Interviewer: What chemical problem does this site pose?

Designer: The target is a DUF3630 domain-containing protein from Acidobacteriota, and the site lies mostly on its strands, where aromatic and aliphatic side chains sit among charged ones. A minibinder has to cover the greasy patches while accommodating the polar groups beside them. Every structure and binding effect we discuss is computed, and none is measured.

Interviewer: The target sequence is: MTISLSLDEHQNLVSRLTDDQTETTASAADAPEALAALSEALDALEQDGFGECFWSQASGEYRWVFRRLDGRVRLAVLWCASVAVGFQHVYWGEAELEPWVSALRAEIASVQIPLPH

The starting binder, our working design for now, is: SRYNFTEEERERLLDLLRRLRKLLRENDLYYVPQSVAVEIFDLQFEIYEINPDFEALSEEYVEEFIEEIEAQ

Computed backbone of the complex, before any changes:
Amino acid sequence: MTISLSLDEHQNLVSRLTDDQTETTASAADAPEALAALSEALDALEQDGFGECFWSQASGEYRWVFRRLDGRVRLAVLWCASVAVGFQHVYWGEAELEPWVSALRAEIASVQIPLPH
Amino acid sequence: SRYNFTEEERERLLDLLRRLRKLLRENDLYYVPQSVAVEIFDLQFEIYEINPDFEALSEEYVEEFIEEIEAQ
Repeated sequence: MTISLSLDEHQNLVSRLTDDQTETTASAADAPEALAALSEALDALEQDGFGECFWSQASGEYRWVFRRLDGRVRLAVLWCASVAVGFQHVYWGEAELEPWVSALRAEIASVQIPLPH
Repeated sequence: SRYNFTEEERERLLDLLRRLRKLLRENDLYYVPQSVAVEIFDLQFEIYEINPDFEALSEEYVEEFIEEIEAQ
């Protein structure tokens, strides 16, 4: 399970989650808010063994869920367009906690938000 | 679509799904206490490990899945 973060041409924060031959994306319209929310979820994961955050988009939201178990992190990413539909599975994954969280924190730190001129 | 669960897997899956169904009936998924959120996540992950085709967190979907499993 690998993860990368980048900004697209519309300044959306885009995550790419890759396993073997598959790539899954989730995105957020407000990149600074989304980066902060993700960092706070990782803090809660490391402190309490469970963290979650939401990434808002125009048509719905992604829910990130992190669970620590036996030195591993379990990750779910879910999509919700409406309460009536509920949350739909977008991604499930598991990795060694410390290397994976370290890699994600490095990705968070690497995202540069352009300054207005 | 058909499932190829062992009898042990089938019984475990039904137990997990019935517990999840109860939590979905009793809670608003947007406003759950953290202890409930942890329980829901752990149930979802165990269900996913038995059936990777598990794809939605709604009472209606979970109920249909239980009915399909009970019918085989």

The first design combines F to S at position 45 with E to G at position 55. What happens?

Designer: The binder's F45, in its second helix, rests against the target's R74 and W92. Its E55, in a loop, makes a backbone-to-backbone hydrogen bond with the target's H89. With both mutations, predicted affinity falls sharply, and no reliable bound arrangement emerges. Serine removes an aromatic surface and glycine may loosen the loop, but this pair cannot tell us which matters. Neither is kept.

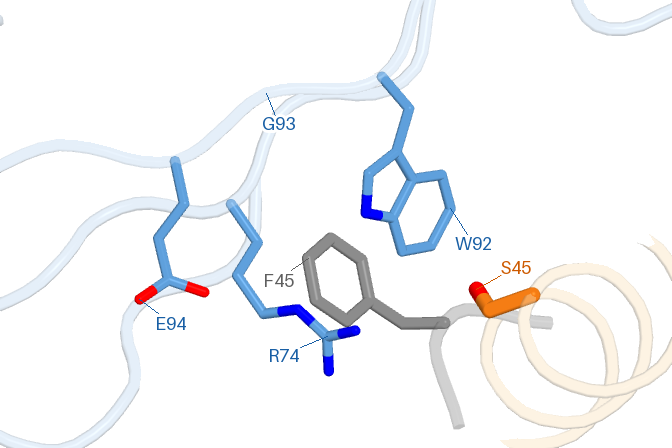
F to S at position 45 near the target's R74, W92, G93 and E94, with the old side chain gray, the new one orange and target residues blue. Only one of the repeated predictions is pictured each time, with dashes for its possible hydrogen bonds; the text goes by what most predictions agree on, which may be fewer bonds.

Interviewer: What about E to S at position 55 alone?

Designer: Again the contact at stake is the backbone bond to the target's H89. The predicted effect is neutral. Serine makes the same bond, which suggests the glutamate side chain contributes little. The working design keeps E55.

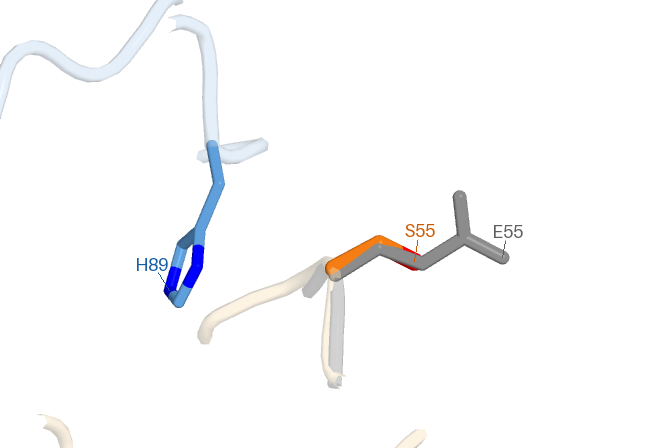
E to S at position 55, with the target's H89.

Interviewer: And Q to R at position 34?

Designer: The binder's Q34, in the second helix, lies against the target's F50. Predicted affinity is essentially unchanged. Arginine instead touches the target's D48 and forms a salt bridge with it, perhaps just trading one modest contact for another. Q34 stays.

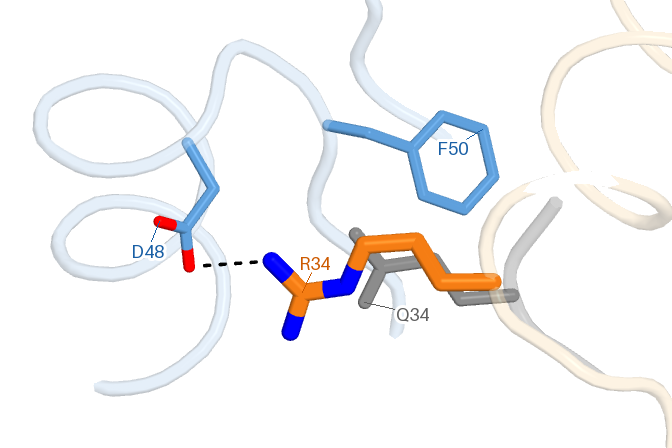
Q to R at position 34, with the target's D48 and F50.

Interviewer: How does F to N at position 41 fare?

Designer: The binder's F41 reaches from the same helix into a patch formed by the target's F50, V65, R67, R74, L75 and A76. This design is predicted to bind far more weakly, and the model cannot place it with confidence. Asparagine is small and polar, so it probably cannot replace a ring that covers both nonpolar residues and the hydrocarbon stems of arginines. We keep F41.

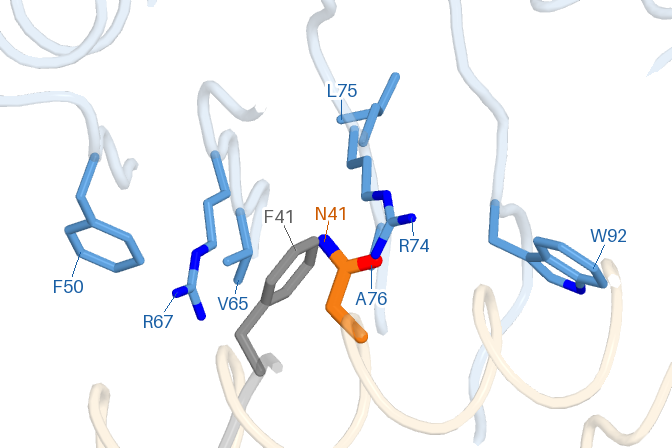
F to N at position 41, with the target's F50, V65, R67, R74, L75, A76 and W92.

Interviewer: Suppose we pair F to N at position 45 with L to V at position 57.

Designer: The binder's F45 contacts the target's R74 and W92. Its loop residue L57 both leans on the target's F87 and shares a backbone hydrogen bond with it. The predicted effect is strongly negative, with no trustworthy complex to inspect. Losing the ring could explain that, but so could a shorter, branched residue in the loop. Both mutations are dropped.

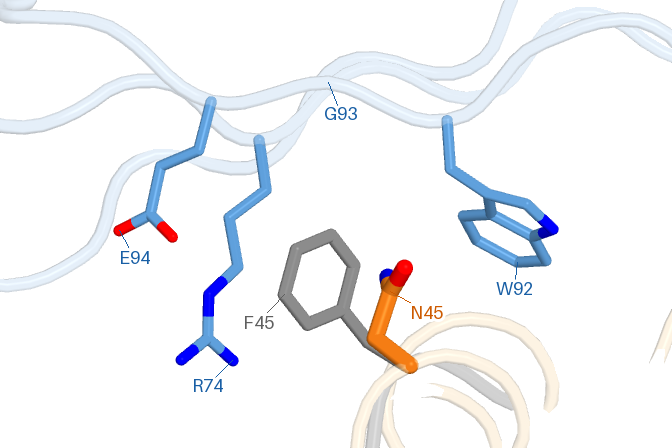
F to N at position 45, overlaid on the earlier design's pose, with the target's R74, W92, G93 and E94.

Interviewer: What comes of F to E at position 45 with Y to S at position 48?

Designer: These binder rings sit about a helical turn apart, and both touch the target's W92, with F45 also meeting R74. Predicted affinity falls a long way, and the binding position becomes uncertain. Replacing both with polar groups probably leaves W92 poorly covered. Every polar replacement at 45 so far has come with a second mutation, so its own cost is not isolated. The working design is unchanged.

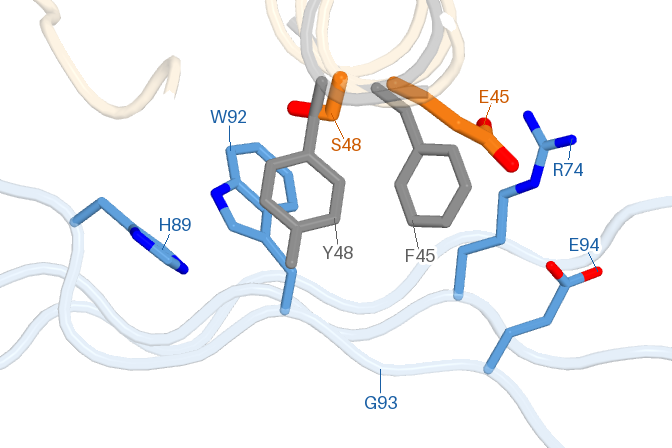
F to E at position 45 and Y to S at position 48, overlaid on the earlier design's pose, with the target's R74, H89, W92, G93 and E94.

Interviewer: What does Q to E at position 44 do?

Designer: The binder's Q44, also in the second helix, lies against the target's W92. The new design is predicted to bind more tightly. Glutamate retains that contact and adds a hydrogen bond to the target's H89, although the binder's F41 loses touch with the target's F50. A carboxylate is a stronger acceptor than an amide of nearly the same shape, which may explain the gain. E44 enters the working design.

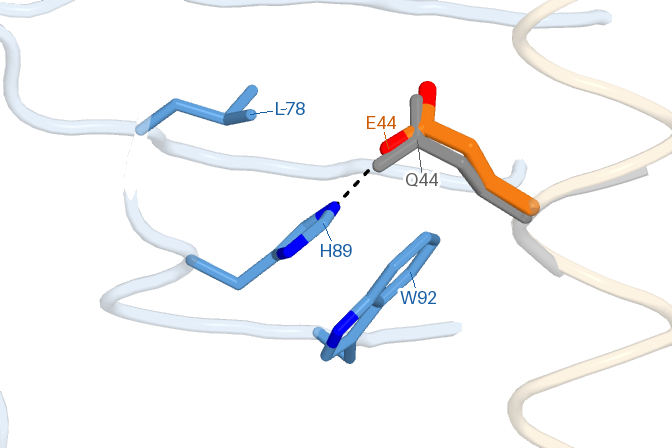
Q to E at position 44, with the target's L78, H89 and W92.

Interviewer: And F to W at position 45?

Designer: The phenylalanine spans the target's R74 and W92. With tryptophan, predicted affinity rises. The larger ring keeps both partners and extends to the target's G93 and E94, while the binder's F41 gives up contact with the target's L75 and W92. The broader coverage of the strand surface seems to outweigh those losses. W45 is carried forward alongside E44.

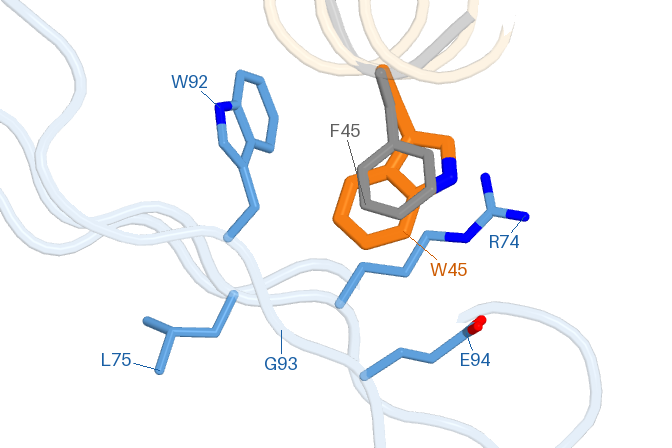
F to W at position 45, with the target's R74, L75, W92, G93 and E94.

Interviewer: How about Y to F at position 30?

Designer: The binder's Y30, in a loop, touches the target's F54, E61 and F87, and hydrogen bonds to E61. The predicted effect is negligible. Phenylalanine loses that bond and settles against the target's C80, V83 and F87. The new nonpolar contacts may make up for the missing hydroxyl. Y30 remains.

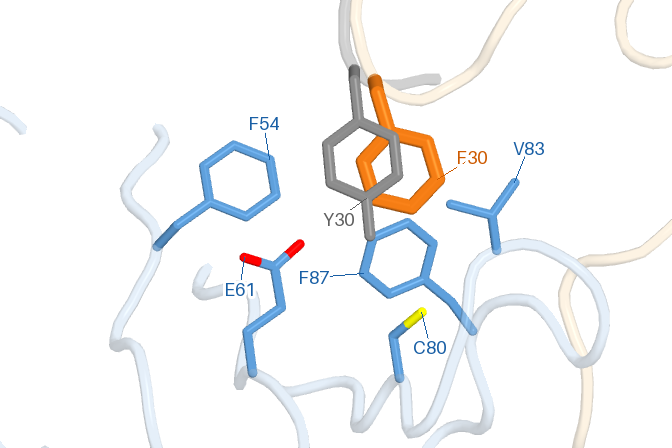
Y to F at position 30, with the target's F54, E61, C80, V83 and F87.

Interviewer: What follows from V to I at position 38 together with F to Y at position 54?

Designer: The binder's V38, in the second helix, meets the target's F50 and R67, and the binder's F54, in a loop, rests on the target's H89. The predicted effect is positive. Isoleucine has the same partners as valine, tyrosine now lies against the target's W92, and the binder's F41 regains the target's L75. Fuller packing at 38 or extra aromatic contact at 54 could be responsible, and we cannot separate them. Both join the working design.

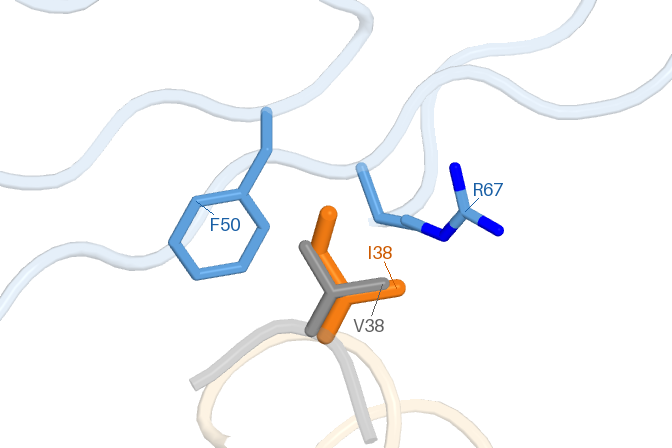
V to I at position 38, with the target's F50 and R67.

Interviewer: What happens with E to S at position 63?

Designer: The binder's E63 is in its third helix and has no persistent contact with the target. Predicted affinity holds level. Serine makes no lasting contact either, as one might expect away from the interface. The mutation is not adopted.

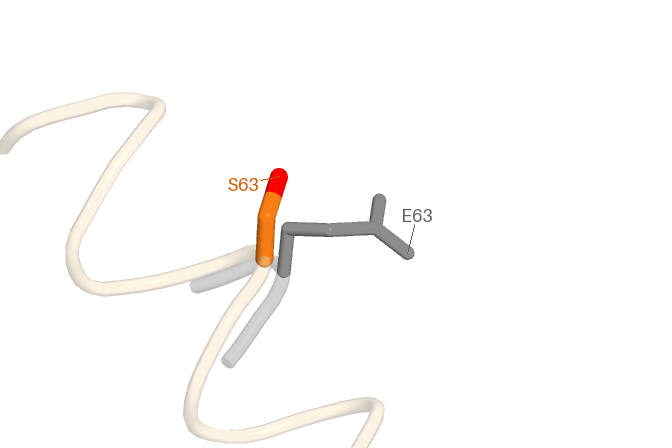
E to S at position 63, with no target residue near enough to be drawn.

Interviewer: Take L to V at position 29 with Q to R at position 34.

Designer: The binder's loop residue L29 touches the target's F87, and its Q34 touches the target's F50. This design is predicted to bind about as tightly as the working design. Valine keeps F87 and makes a backbone hydrogen bond to the target's R63, as leucine does in the starting design. Arginine forms a salt bridge with the target's D48, rests on F50 and hydrogen bonds to its backbone. The contacts don't explain why these additions bring no gain. Neither mutation is retained.

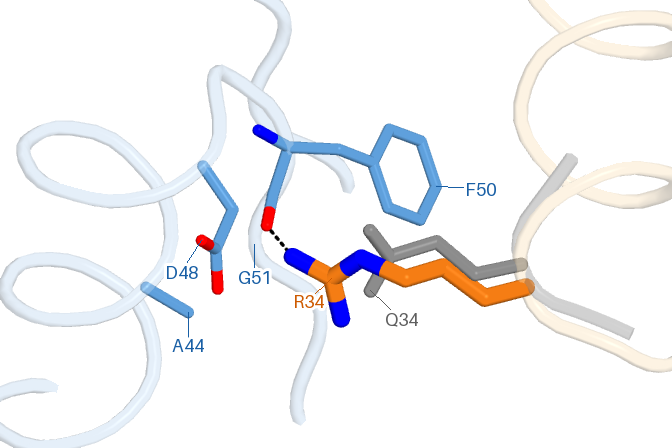
Q to R at position 34, with the target's A44, D48, F50 and G51.

Interviewer: And Q to R at position 34 alone, in the current working design?

Designer: Glutamine's partner is still the target's F50. Once more, the predicted effect is neutral. Arginine lies against F50 and bonds to its backbone, this time without the salt bridge. Its shifting contacts suggest a flexible side chain with no strongly preferred partner. We stay with Q34.

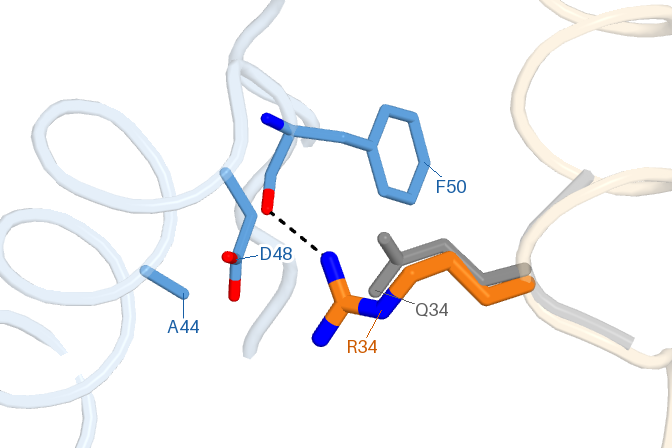
Q to R at position 34, with the target's A44, D48 and F50.

Interviewer: What about S to R at position 58?

Designer: The binder's S58 sits in a loop and makes no regular contact with the target. Predicted affinity neither rises nor falls appreciably. Arginine reaches the backbone of the target's V85 with a hydrogen bond, but that may barely repay the cost of displacing water and restraining a long side chain. S58 stays.

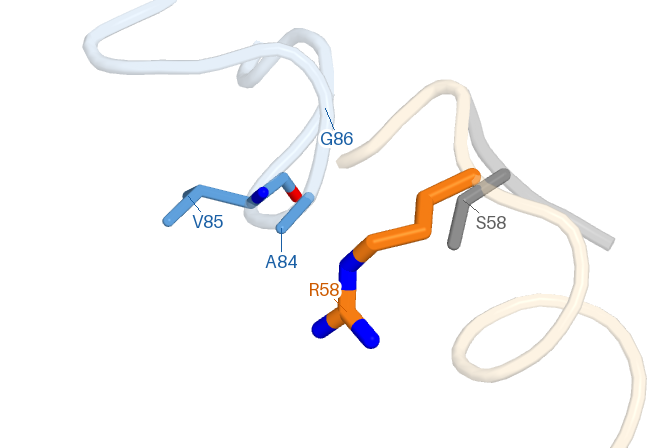
S to R at position 58, with the target's A84, V85 and G86.

Interviewer: How does E to A at position 44 turn out?

Designer: The binder's E44 hydrogen bonds to the target's H89 and lies against W92. Predicted affinity falls steeply. Alanine still touches W92 but cannot make the bond. The binder's F41 also shifts, exchanging the target's R67, R74 and L75 for F50 and R63, and the binder's L29 gains a backbone bond to R63. Since glutamate also outperforms glutamine, I infer that its bond to H89 helps seat the helix. E44 is kept.

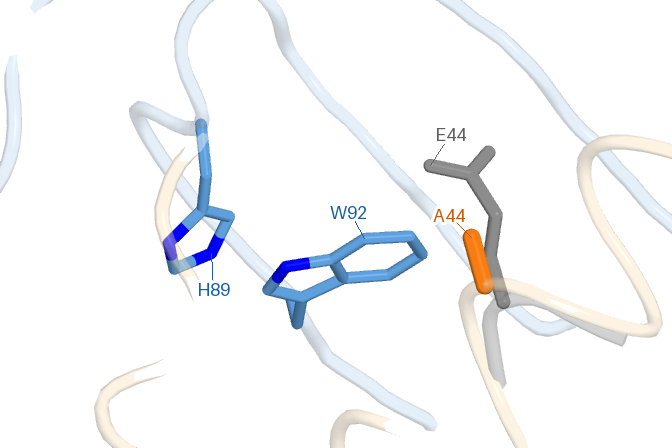
E to A at position 44, with the target's H89 and W92.

Interviewer: And Q to R at position 34 combined with S to R at position 58?

Designer: The binder's Q34 touches the target's F50, while its S58 has no steady partner. Together the mutations leave predicted affinity about where it is. R34 contacts the target's D48 and F50 and bonds to the backbone of D48, while R58 bonds to the backbone of the target's V85. As with each mutation alone, these peripheral bonds probably offer little that water does not. Neither is carried forward.

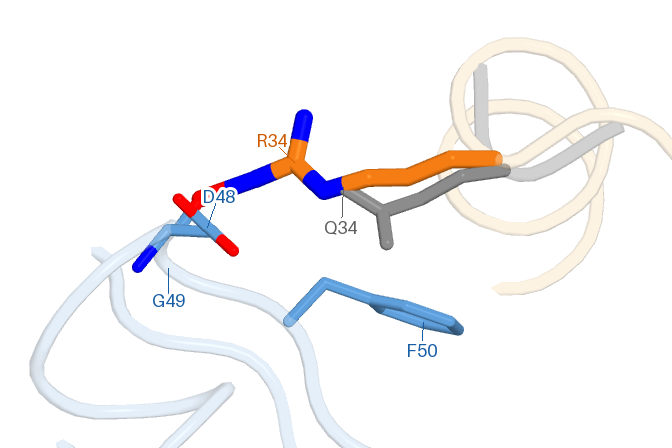
Q to R at position 34, with the target's D48, G49 and F50.

Interviewer: Which design comes out best overall?

Designer: The one carrying V to I at position 38, Q to E at position 44, F to W at position 45 and F to Y at position 54. It is predicted to bind far more tightly than the starting design, with a confidently modelled interface.

Its sequence is: SRYNFTEEERERLLDLLRRLRKLLRENDLYYVPQSVAIEIFDLEWEIYEINPDYEALSEEYVEEFIEEIEAQ

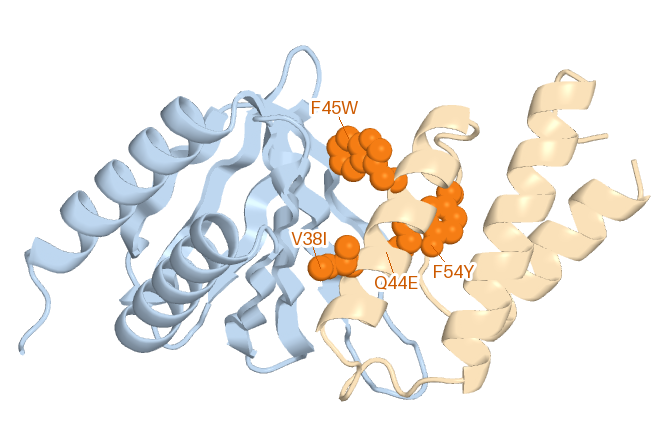
The whole final complex, with the target pale blue, the binder pale orange and the side chains that differ from the start as orange spheres.

Interviewer: So what does this target want from a binder?

Designer: The predictions favor an interface carried by the binder's second helix. That means phenylalanine at 41 over the target's V65, L75, A76 and neighboring arginines, glutamate at 44 to bond with the target's H89, and tryptophan at 45 stretching from the target's R74 to E94. They favor I38 and Y54 as a pair, against the target's F50 and W92 respectively. The modelled complex also retains the binder's Y48 on W92, a salt bridge from its D42 to the target's R67, and backbone bonds from its positions 55 and 57 to the target's H89 and F87.

The predictions argue against asparagine at 41 and alanine at 44, and against polar replacements at 45, though those appear only with other mutations. Binder positions 29, 30, 55 and 63 tolerate the side chains of V, F, S and S respectively, and arginines at 34 and 58 add hydrogen bonds without adding predicted affinity.